# An antibody Fv against a Hyphomicrobiales HIT family protein

An arginine on a short helix near the target's N-terminus is the landmark of this site, sitting between acidic loop residues and a patch rich in methionine and isoleucine. The target is a HIT family protein from Hyphomicrobiales, and the binder is an antibody Fv. All structures and outcomes here come from computational prediction, and real binding may differ.

Target sequence: MQLTDAYDPQNIFARILRDEMPSIRVYEDEMTLAFMDIMPQTPGHVLVIPRAASTNFLTISPEDAAAVMSTAHKLAPAVQHAMQAPGFMVAQLNGSAAGQTVPHYHMHIIPRHEGLEMLGHGTQMADMDELAEIAKRIRAALT

Starting binder: VH: EVQLVESGGGLVQPGGSLRLSCAASGFNVKYDLIHWVRQAPGKGLEWVGLILPALGLTIYDPKFQDRATISADNSKNTAYLQMNSLRAEDTAVYYCAREYKGNMDYWGQGTLVTVSS VL: DIQMTQSPSSLSASVGDRVTITCRASRDIEKYLNWYQQKPGKAPKVLIYYTNKLAEGVPSRFSGSGSGTDYTLTISSLQPEDFATYYCLQNYLFKFTFGQGTKVEIK

Numbering runs sequentially along each chain and follows no antibody scheme. Binder residues are labelled heavy or light, and all others belong to the target. Each trial is compared with the parent sequence, meaning the best design up to that point.

## The heavy chain around Arg15 and Glu20

Trial 1 changes heavy Asp32 to Gly and heavy Gly56 to Ala. The aspartate in CDR-H1 forms a salt bridge with Arg15, while the glycine in CDR-H2 only grazes Met39. With these changes in place, the binder is predicted to bind worse, and the parent sequence stays. No reliable pose emerges. Removing the charge that pairs with Arg15 is a likely cause, though the added methyl group could also strain CDR-H2.

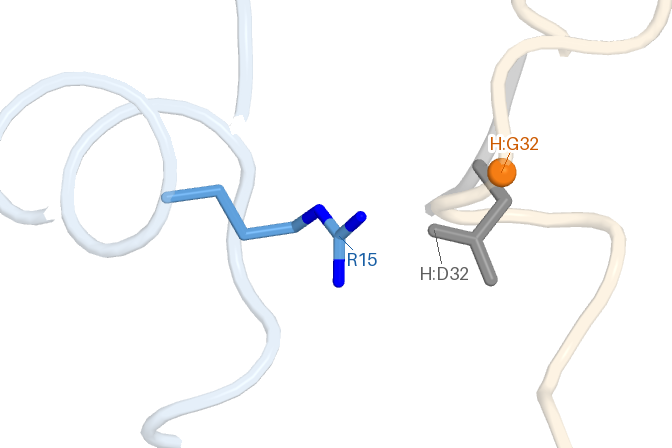
Heavy Asp32 to Gly beside Arg15, with the old side chain in gray, the new one in orange and the target in blue. Only one of the repeated predictions is pictured each time, with dashes for its possible hydrogen bonds; the discussion ignores those that don't recur across predictions.

Trial 2 changes heavy Val29 to Ile and heavy Gly102 to His. The valine makes no lasting target contact, and the glycine in CDR-H3 brushes Glu20. Once both changes are made, the predicted interaction is greatly strengthened, and this becomes the parent sequence. Heavy His102 hydrogen-bonds to the backbone of Asp19 and lies against the stretch from Asp19 to Pro22, while heavy Ile29 stays clear of the target. Heavy Tyr100 loses its packing on Glu20, and heavy Lys101 its backbone hydrogen bond to that residue. The histidine probably supplies the gain, offering a ring and a polar group where there was no side chain, but it is not tested alone.

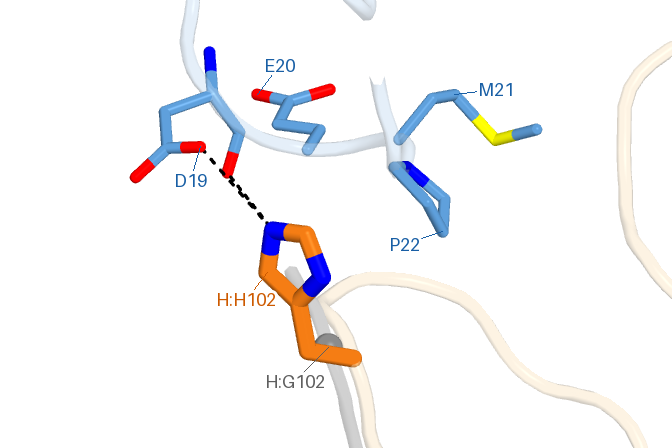
Heavy Gly102 to His, with target Asp19, Glu20, Met21 and Pro22.

## CDR-H2, CDR-L3 and the hydrophobic patch

Trial 3 changes heavy Leu55 to Val, heavy Ile59 to Leu and light Lys95 to Arg. The two CDR-H2 residues rest on Ile12 and Met125 respectively, and the lysine in CDR-L3 pairs with Asp129. Under these changes, predicted binding is far worse, and the parent sequence is kept. The complex cannot be placed with confidence. Each swap preserves chemical class but alters reach or branching, which suggests that shape matters at one or more of these positions.

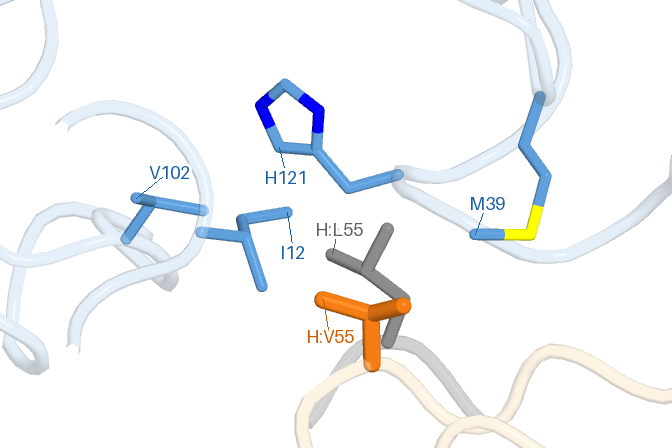
Heavy Leu55 to Val, with target Ile12, Met39, Val102 and His121.

Trial 4 changes heavy Thr58 to Val, at a CDR-H2 position that just reaches Met125. With valine in place, the binder is expected to bind about the same, so the change is not carried forward. The valine has no persistent target contact, and heavy His102 no longer packs against Asp19. Trading a hydroxyl for a methyl seems to matter little this far toward the edge.

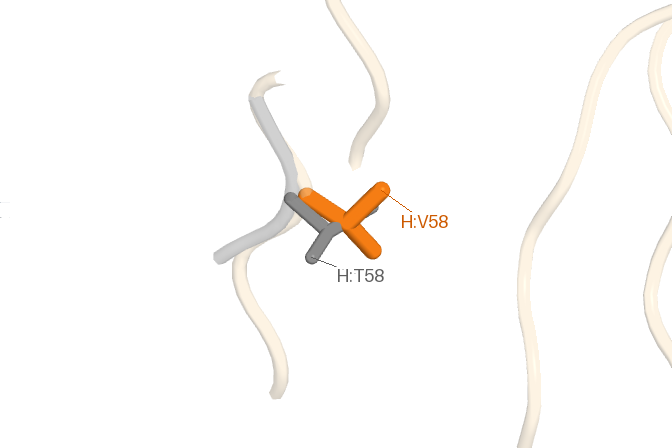
Heavy Thr58 to Val, with no target residue near enough to draw.

Trial 5 changes heavy Leu57 to Asp and light Leu93 to Ile. The heavy leucine covers Met39 and Met125, and the light one covers Ile24, Met128 and Ala132. Once these changes are made, the modelled interaction is severely undermined, and both are dropped. Heavy Asp57 still meets both methionines, but light Ile93 loses Met128. Elsewhere, heavy Ala54 leaves Ile12 and heavy His102 leaves Met21, while heavy Leu33 gains Pro22 and light Phe94 gains Ile24. A carboxylate against nonpolar side chains probably gives up water without finding a partner, and the isoleucine's different branching may add to the cost.

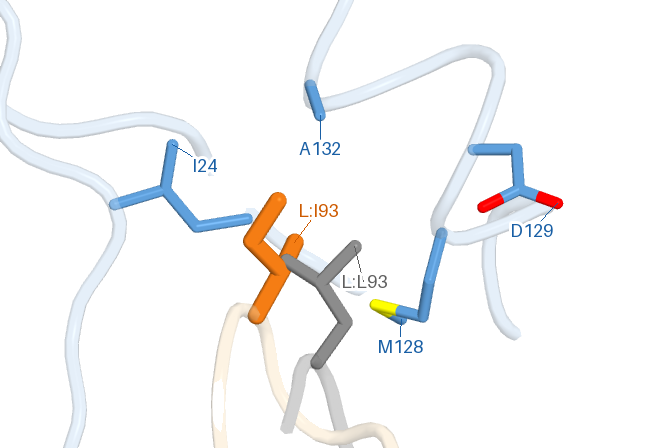
Light Leu93 to Ile, with target Ile24, Met128, Asp129 and Ala132.

Trial 6 changes heavy Leu33 to Ser and light Phe94 to Tyr. The leucine sits on Met21, and the phenylalanine lies against Pro22, Ile38 and Met128. Under this pair, computed binding is far worse, and the parent sequence stands. There is no dependable pose to inspect. Both changes bring a hydroxyl to a nonpolar surface and the serine also removes bulk, so either could be responsible.

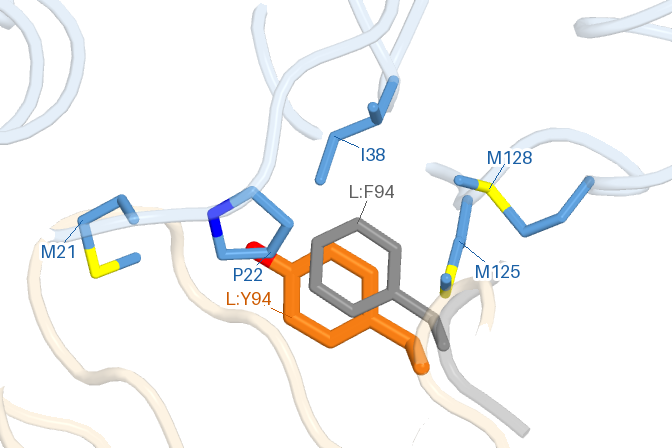
Light Phe94 to Tyr, with target Met21, Pro22, Ile38, Met125 and Met128.

Trial 7 changes light Phe94 to Met alone, replacing the same ring that meets Pro22, Ile38 and Met128. With methionine in place, the binder is predicted to bind better, and this becomes the parent sequence. Light Met94 keeps only Pro22, light Leu93 picks up Asp129, and heavy His102 loses its packing on Asp19. These contacts do not explain the gain. A flexible nonpolar chain may simply settle here more easily than a rigid ring.

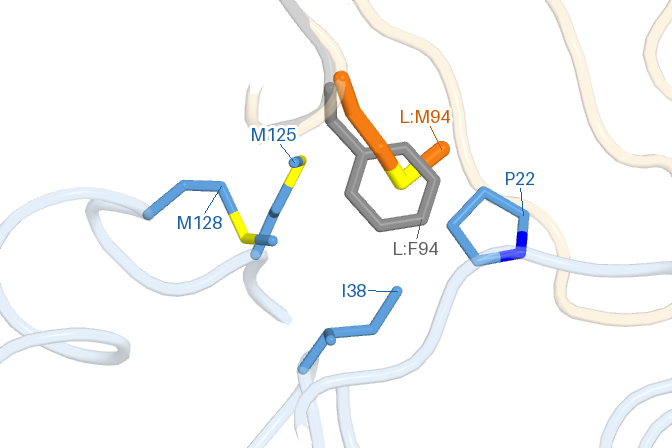
Light Phe94 to Met, with target Pro22, Ile38, Met125 and Met128.

## The stretch from Asp8 to Pro22

Trial 8 changes heavy Asp32 to Met, heavy Leu52 to Tyr and heavy Tyr100 to Lys. The aspartate pairs with Arg15, the leucine lies on Ile12 and Met21, and the tyrosine packs against Arg15 and Glu20 while hydrogen-bonding to the latter. Once all three are made, the predicted interaction is badly undermined, and none is kept. No trustworthy pose results. Arg15 loses its acidic partner, as in trial 1, and may now face a like charge. The larger ring at heavy position 52 could also crowd the interface.

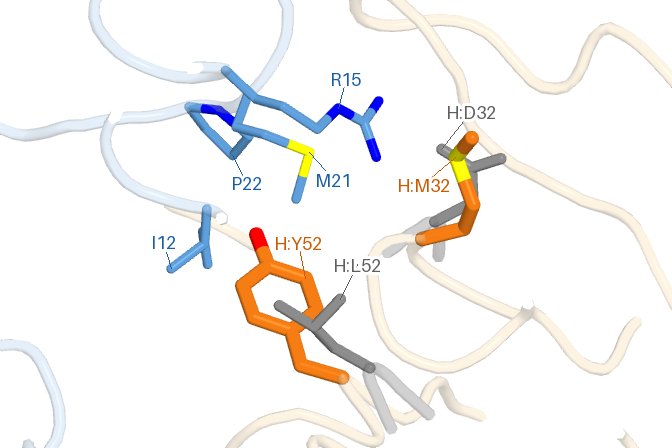
Heavy Leu52 to Tyr and heavy Asp32 to Met, with target Ile12, Arg15, Met21 and Pro22.

Trial 9 changes heavy Tyr31 to Met. In the parent sequence, this CDR-H1 tyrosine hydrogen-bonds to Asp8, packs against Gln10 and Asn11, and bonds to Arg15 through its backbone. Under this change, expected binding is worse, so the tyrosine stays. The methionine keeps Asn11 and the backbone bond and reaches Ile12, but loses Asp8 and Gln10. Heavy Tyr100 adds a backbone hydrogen bond to Arg15 and light Leu93 gains Ile24, evidently without making up the loss. This polar edge seems to favor a side chain that can donate a hydrogen bond to Asp8.

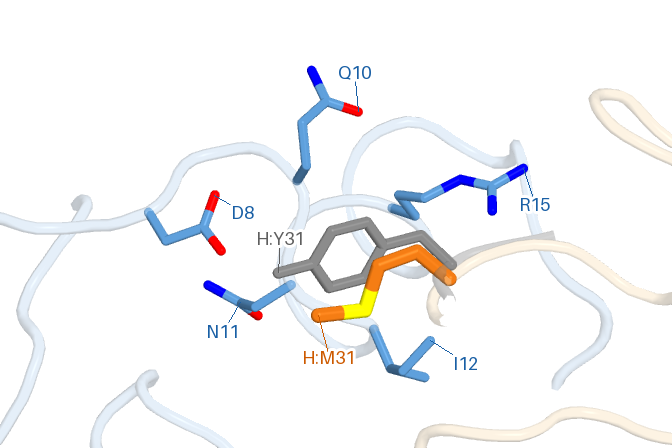
Heavy Tyr31 to Met, with target Asp8, Gln10, Asn11, Ile12 and Arg15.

Trial 10 changes heavy Leu33 to Ala and heavy His102 to Lys. The leucine now touches Met21 only lightly, while the histidine bonds to the Asp19 backbone and rests on Met21 and Pro22. With these changes in place, the binder is predicted to bind far worse, and the parent sequence is retained. The pose is too uncertain to read. Lysine might seem suited to an acidic loop, but it probably cannot reproduce the ring's packing, and the alanine may leave a gap.

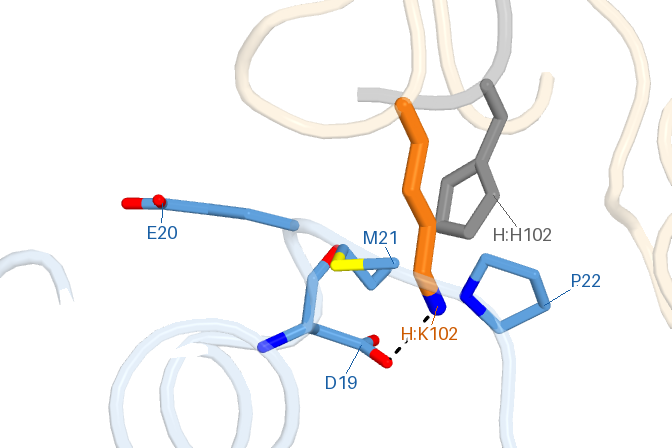
Heavy His102 to Lys, with target Asp19, Glu20, Met21 and Pro22.

Trial 11 changes heavy Lys30 to Phe, heavy Tyr100 to Phe and light Asn52 to Asp. Only the tyrosine has lasting target contacts, lying against Arg15 and Glu20 and hydrogen-bonding to Glu20. Once these changes are made, the computed interaction is strengthened, and all three enter the parent sequence. Heavy Phe100 packs against Glu20 without the hydrogen bond, and the other two remain off the target. Heavy Leu33 gains Pro22 as heavy His102 loses it, and heavy Tyr31 loses its backbone bond to Arg15. The hydroxyl at heavy position 100 appears dispensable, but the contacts do not reveal which change helps.

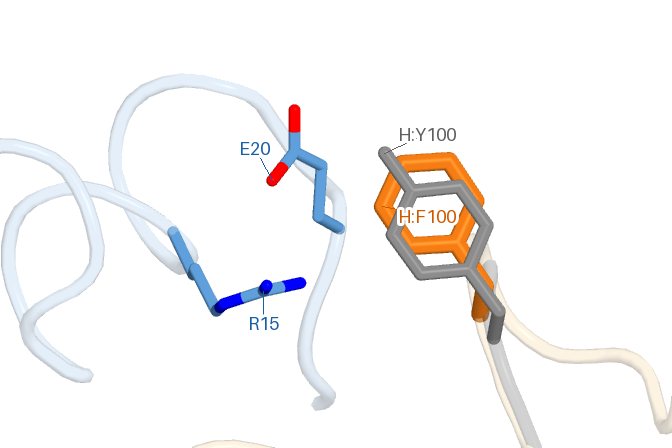
Heavy Tyr100 to Phe, with target Arg15 and Glu20.

## The CDR3 loops and the flanks at Asp8 and Asp129

Trial 12 changes heavy Asn103 to His and light Phe96 to Tyr, in CDR-H3 and CDR-L3. Neither original residue holds a contact with the target. Under these changes, predicted binding is better, and both are carried forward. The new residues make no stable target contact either, so the contacts offer no explanation. Support for the neighboring loops is one possibility.

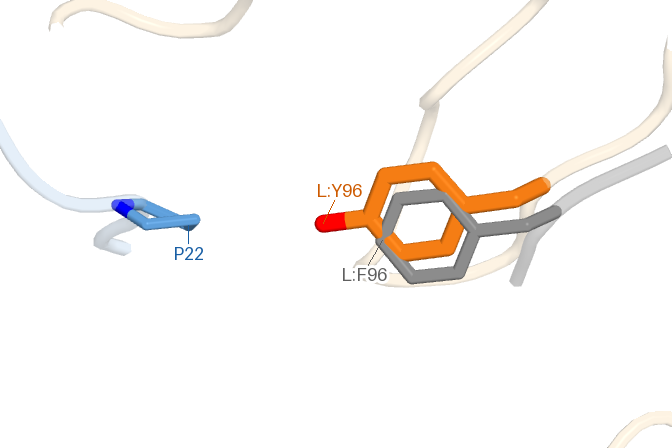
Light Phe96 to Tyr, with target Pro22.

Trial 13 changes heavy Tyr31 to Phe and light Arg27 to Phe. The tyrosine bonds to Asp8 and packs against Gln10, Asn11 and Ile12, while the arginine in CDR-L1 forms a salt bridge with Asp129. With both in place, the binder is expected to bind far worse, and the parent sequence stays. Heavy Phe31 keeps only Gln10 and Asn11, and light Phe27 loses hold of the target. Two aspartates each lose a partner. That fits the role inferred for the hydroxyl in trial 9, although the two losses cannot be weighed separately.

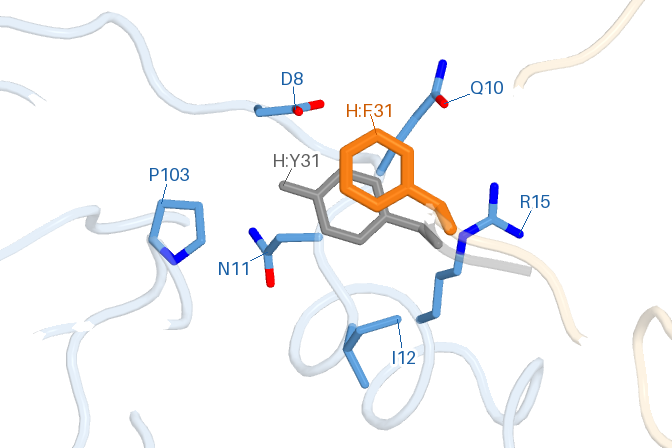
Heavy Tyr31 to Phe, with target Asp8, Gln10, Asn11, Ile12, Arg15 and Pro103.

Trial 14 changes heavy Leu33 to Phe, light Leu93 to Phe and light Tyr96 to Met. The heavy leucine rests on Met21 and Pro22, the light leucine meets Ile24, Met128, Asp129 and Ala132, and the tyrosine has no regular target contact. Once these changes are made, the modelled interaction is sharply undermined, and all are discarded. No convincing pose is found. The rings may overfill spaces that suit leucine, and any support from light Tyr96 may be lost too.

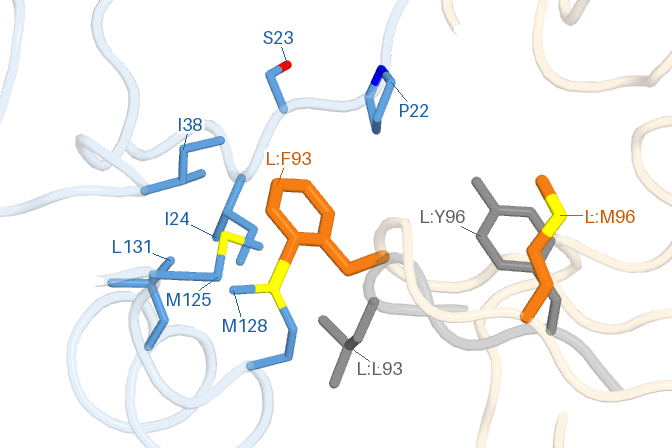
Light Leu93 to Phe and light Tyr96 to Met, with target Pro22, Ser23, Ile24, Ile38, Met125, Met128 and Leu131.

Trial 15 changes heavy Tyr31 to Phe, heavy Leu55 to Tyr and light Leu93 to His. The tyrosine bonds to Asp8 and lies along Gln10 to Ile12, the heavy leucine skims Ile12, Ile38, Met39 and Gly122, and the light leucine meets Ile24, Met128, Asp129 and Ala132. Under these changes, predicted binding is far worse, and the parent sequence stands. The pose is again unreliable. The hydroxyl that reaches Asp8 is gone and two polar rings face mostly nonpolar surfaces, any of which could contribute.

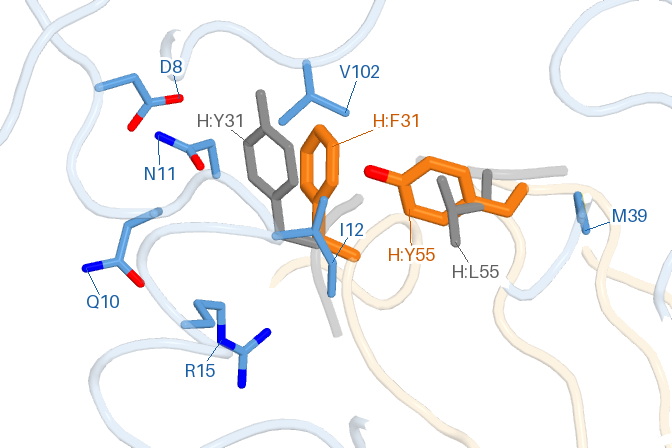
Heavy Tyr31 to Phe and heavy Leu55 to Tyr, with target Asp8, Gln10, Asn11, Ile12, Arg15, Met39 and Val102.

## The whole interface

The best design comes from trial 12. It has a confidently modelled interface and is predicted to bind far better than the start. It carries heavy Ile29, Phe30, Phe100, His102 and His103, and light Asp52, Met94 and Tyr96.

Final binder: VH: EVQLVESGGGLVQPGGSLRLSCAASGFNIFYDLIHWVRQAPGKGLEWVGLILPALGLTIYDPKFQDRATISADNSKNTAYLQMNSLRAEDTAVYYCAREFKHHMDYWGQGTLVTVSS VL: DIQMTQSPSSLSASVGDRVTITCRASRDIEKYLNWYQQKPGKAPKVLIYYTDKLAEGVPSRFSGSGSGTDYTLTISSLQPEDFATYYCLQNYLMKYTFGQGTKVEIK

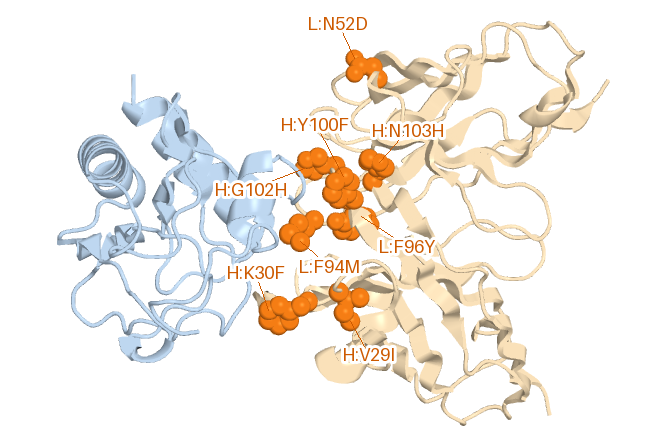
The final complex, with the target in pale blue, the binder in pale orange and side chains that differ from the start as orange spheres.

The predictions favor polar partners for the target's charged residues: an acid at heavy position 32 for Arg15, the hydroxyl of heavy Tyr31 for Asp8, and light Arg27 and Lys95 for Asp129. Along Asp19 and Glu20, they favor heavy His102 as a hydrogen-bonding ring, with heavy Lys101 pairing backbone to backbone with Glu20. Heavy Phe100 lies against Arg15 and Glu20 and appears to need no hydroxyl.

Between these anchors, the predictions favor nonpolar side chains of moderate size. Heavy Leu33, Leu52 and Ala54 cover Ile12, Met21 and Pro22 between them, heavy Leu57 and Ile59 cover Met125, and light Leu93 spans Ile24, Met128 and Ala132. At light position 94, methionine is preferred to phenylalanine beside Pro22.

They disfavor designs that strip partners from Arg15, Asp8 or Asp129, put charge against the methionines, or resize or reshape the leucines at heavy positions 33 and 55 and light position 93. Most of these warnings come from combined changes, so they apply more firmly to the combinations than to any single residue.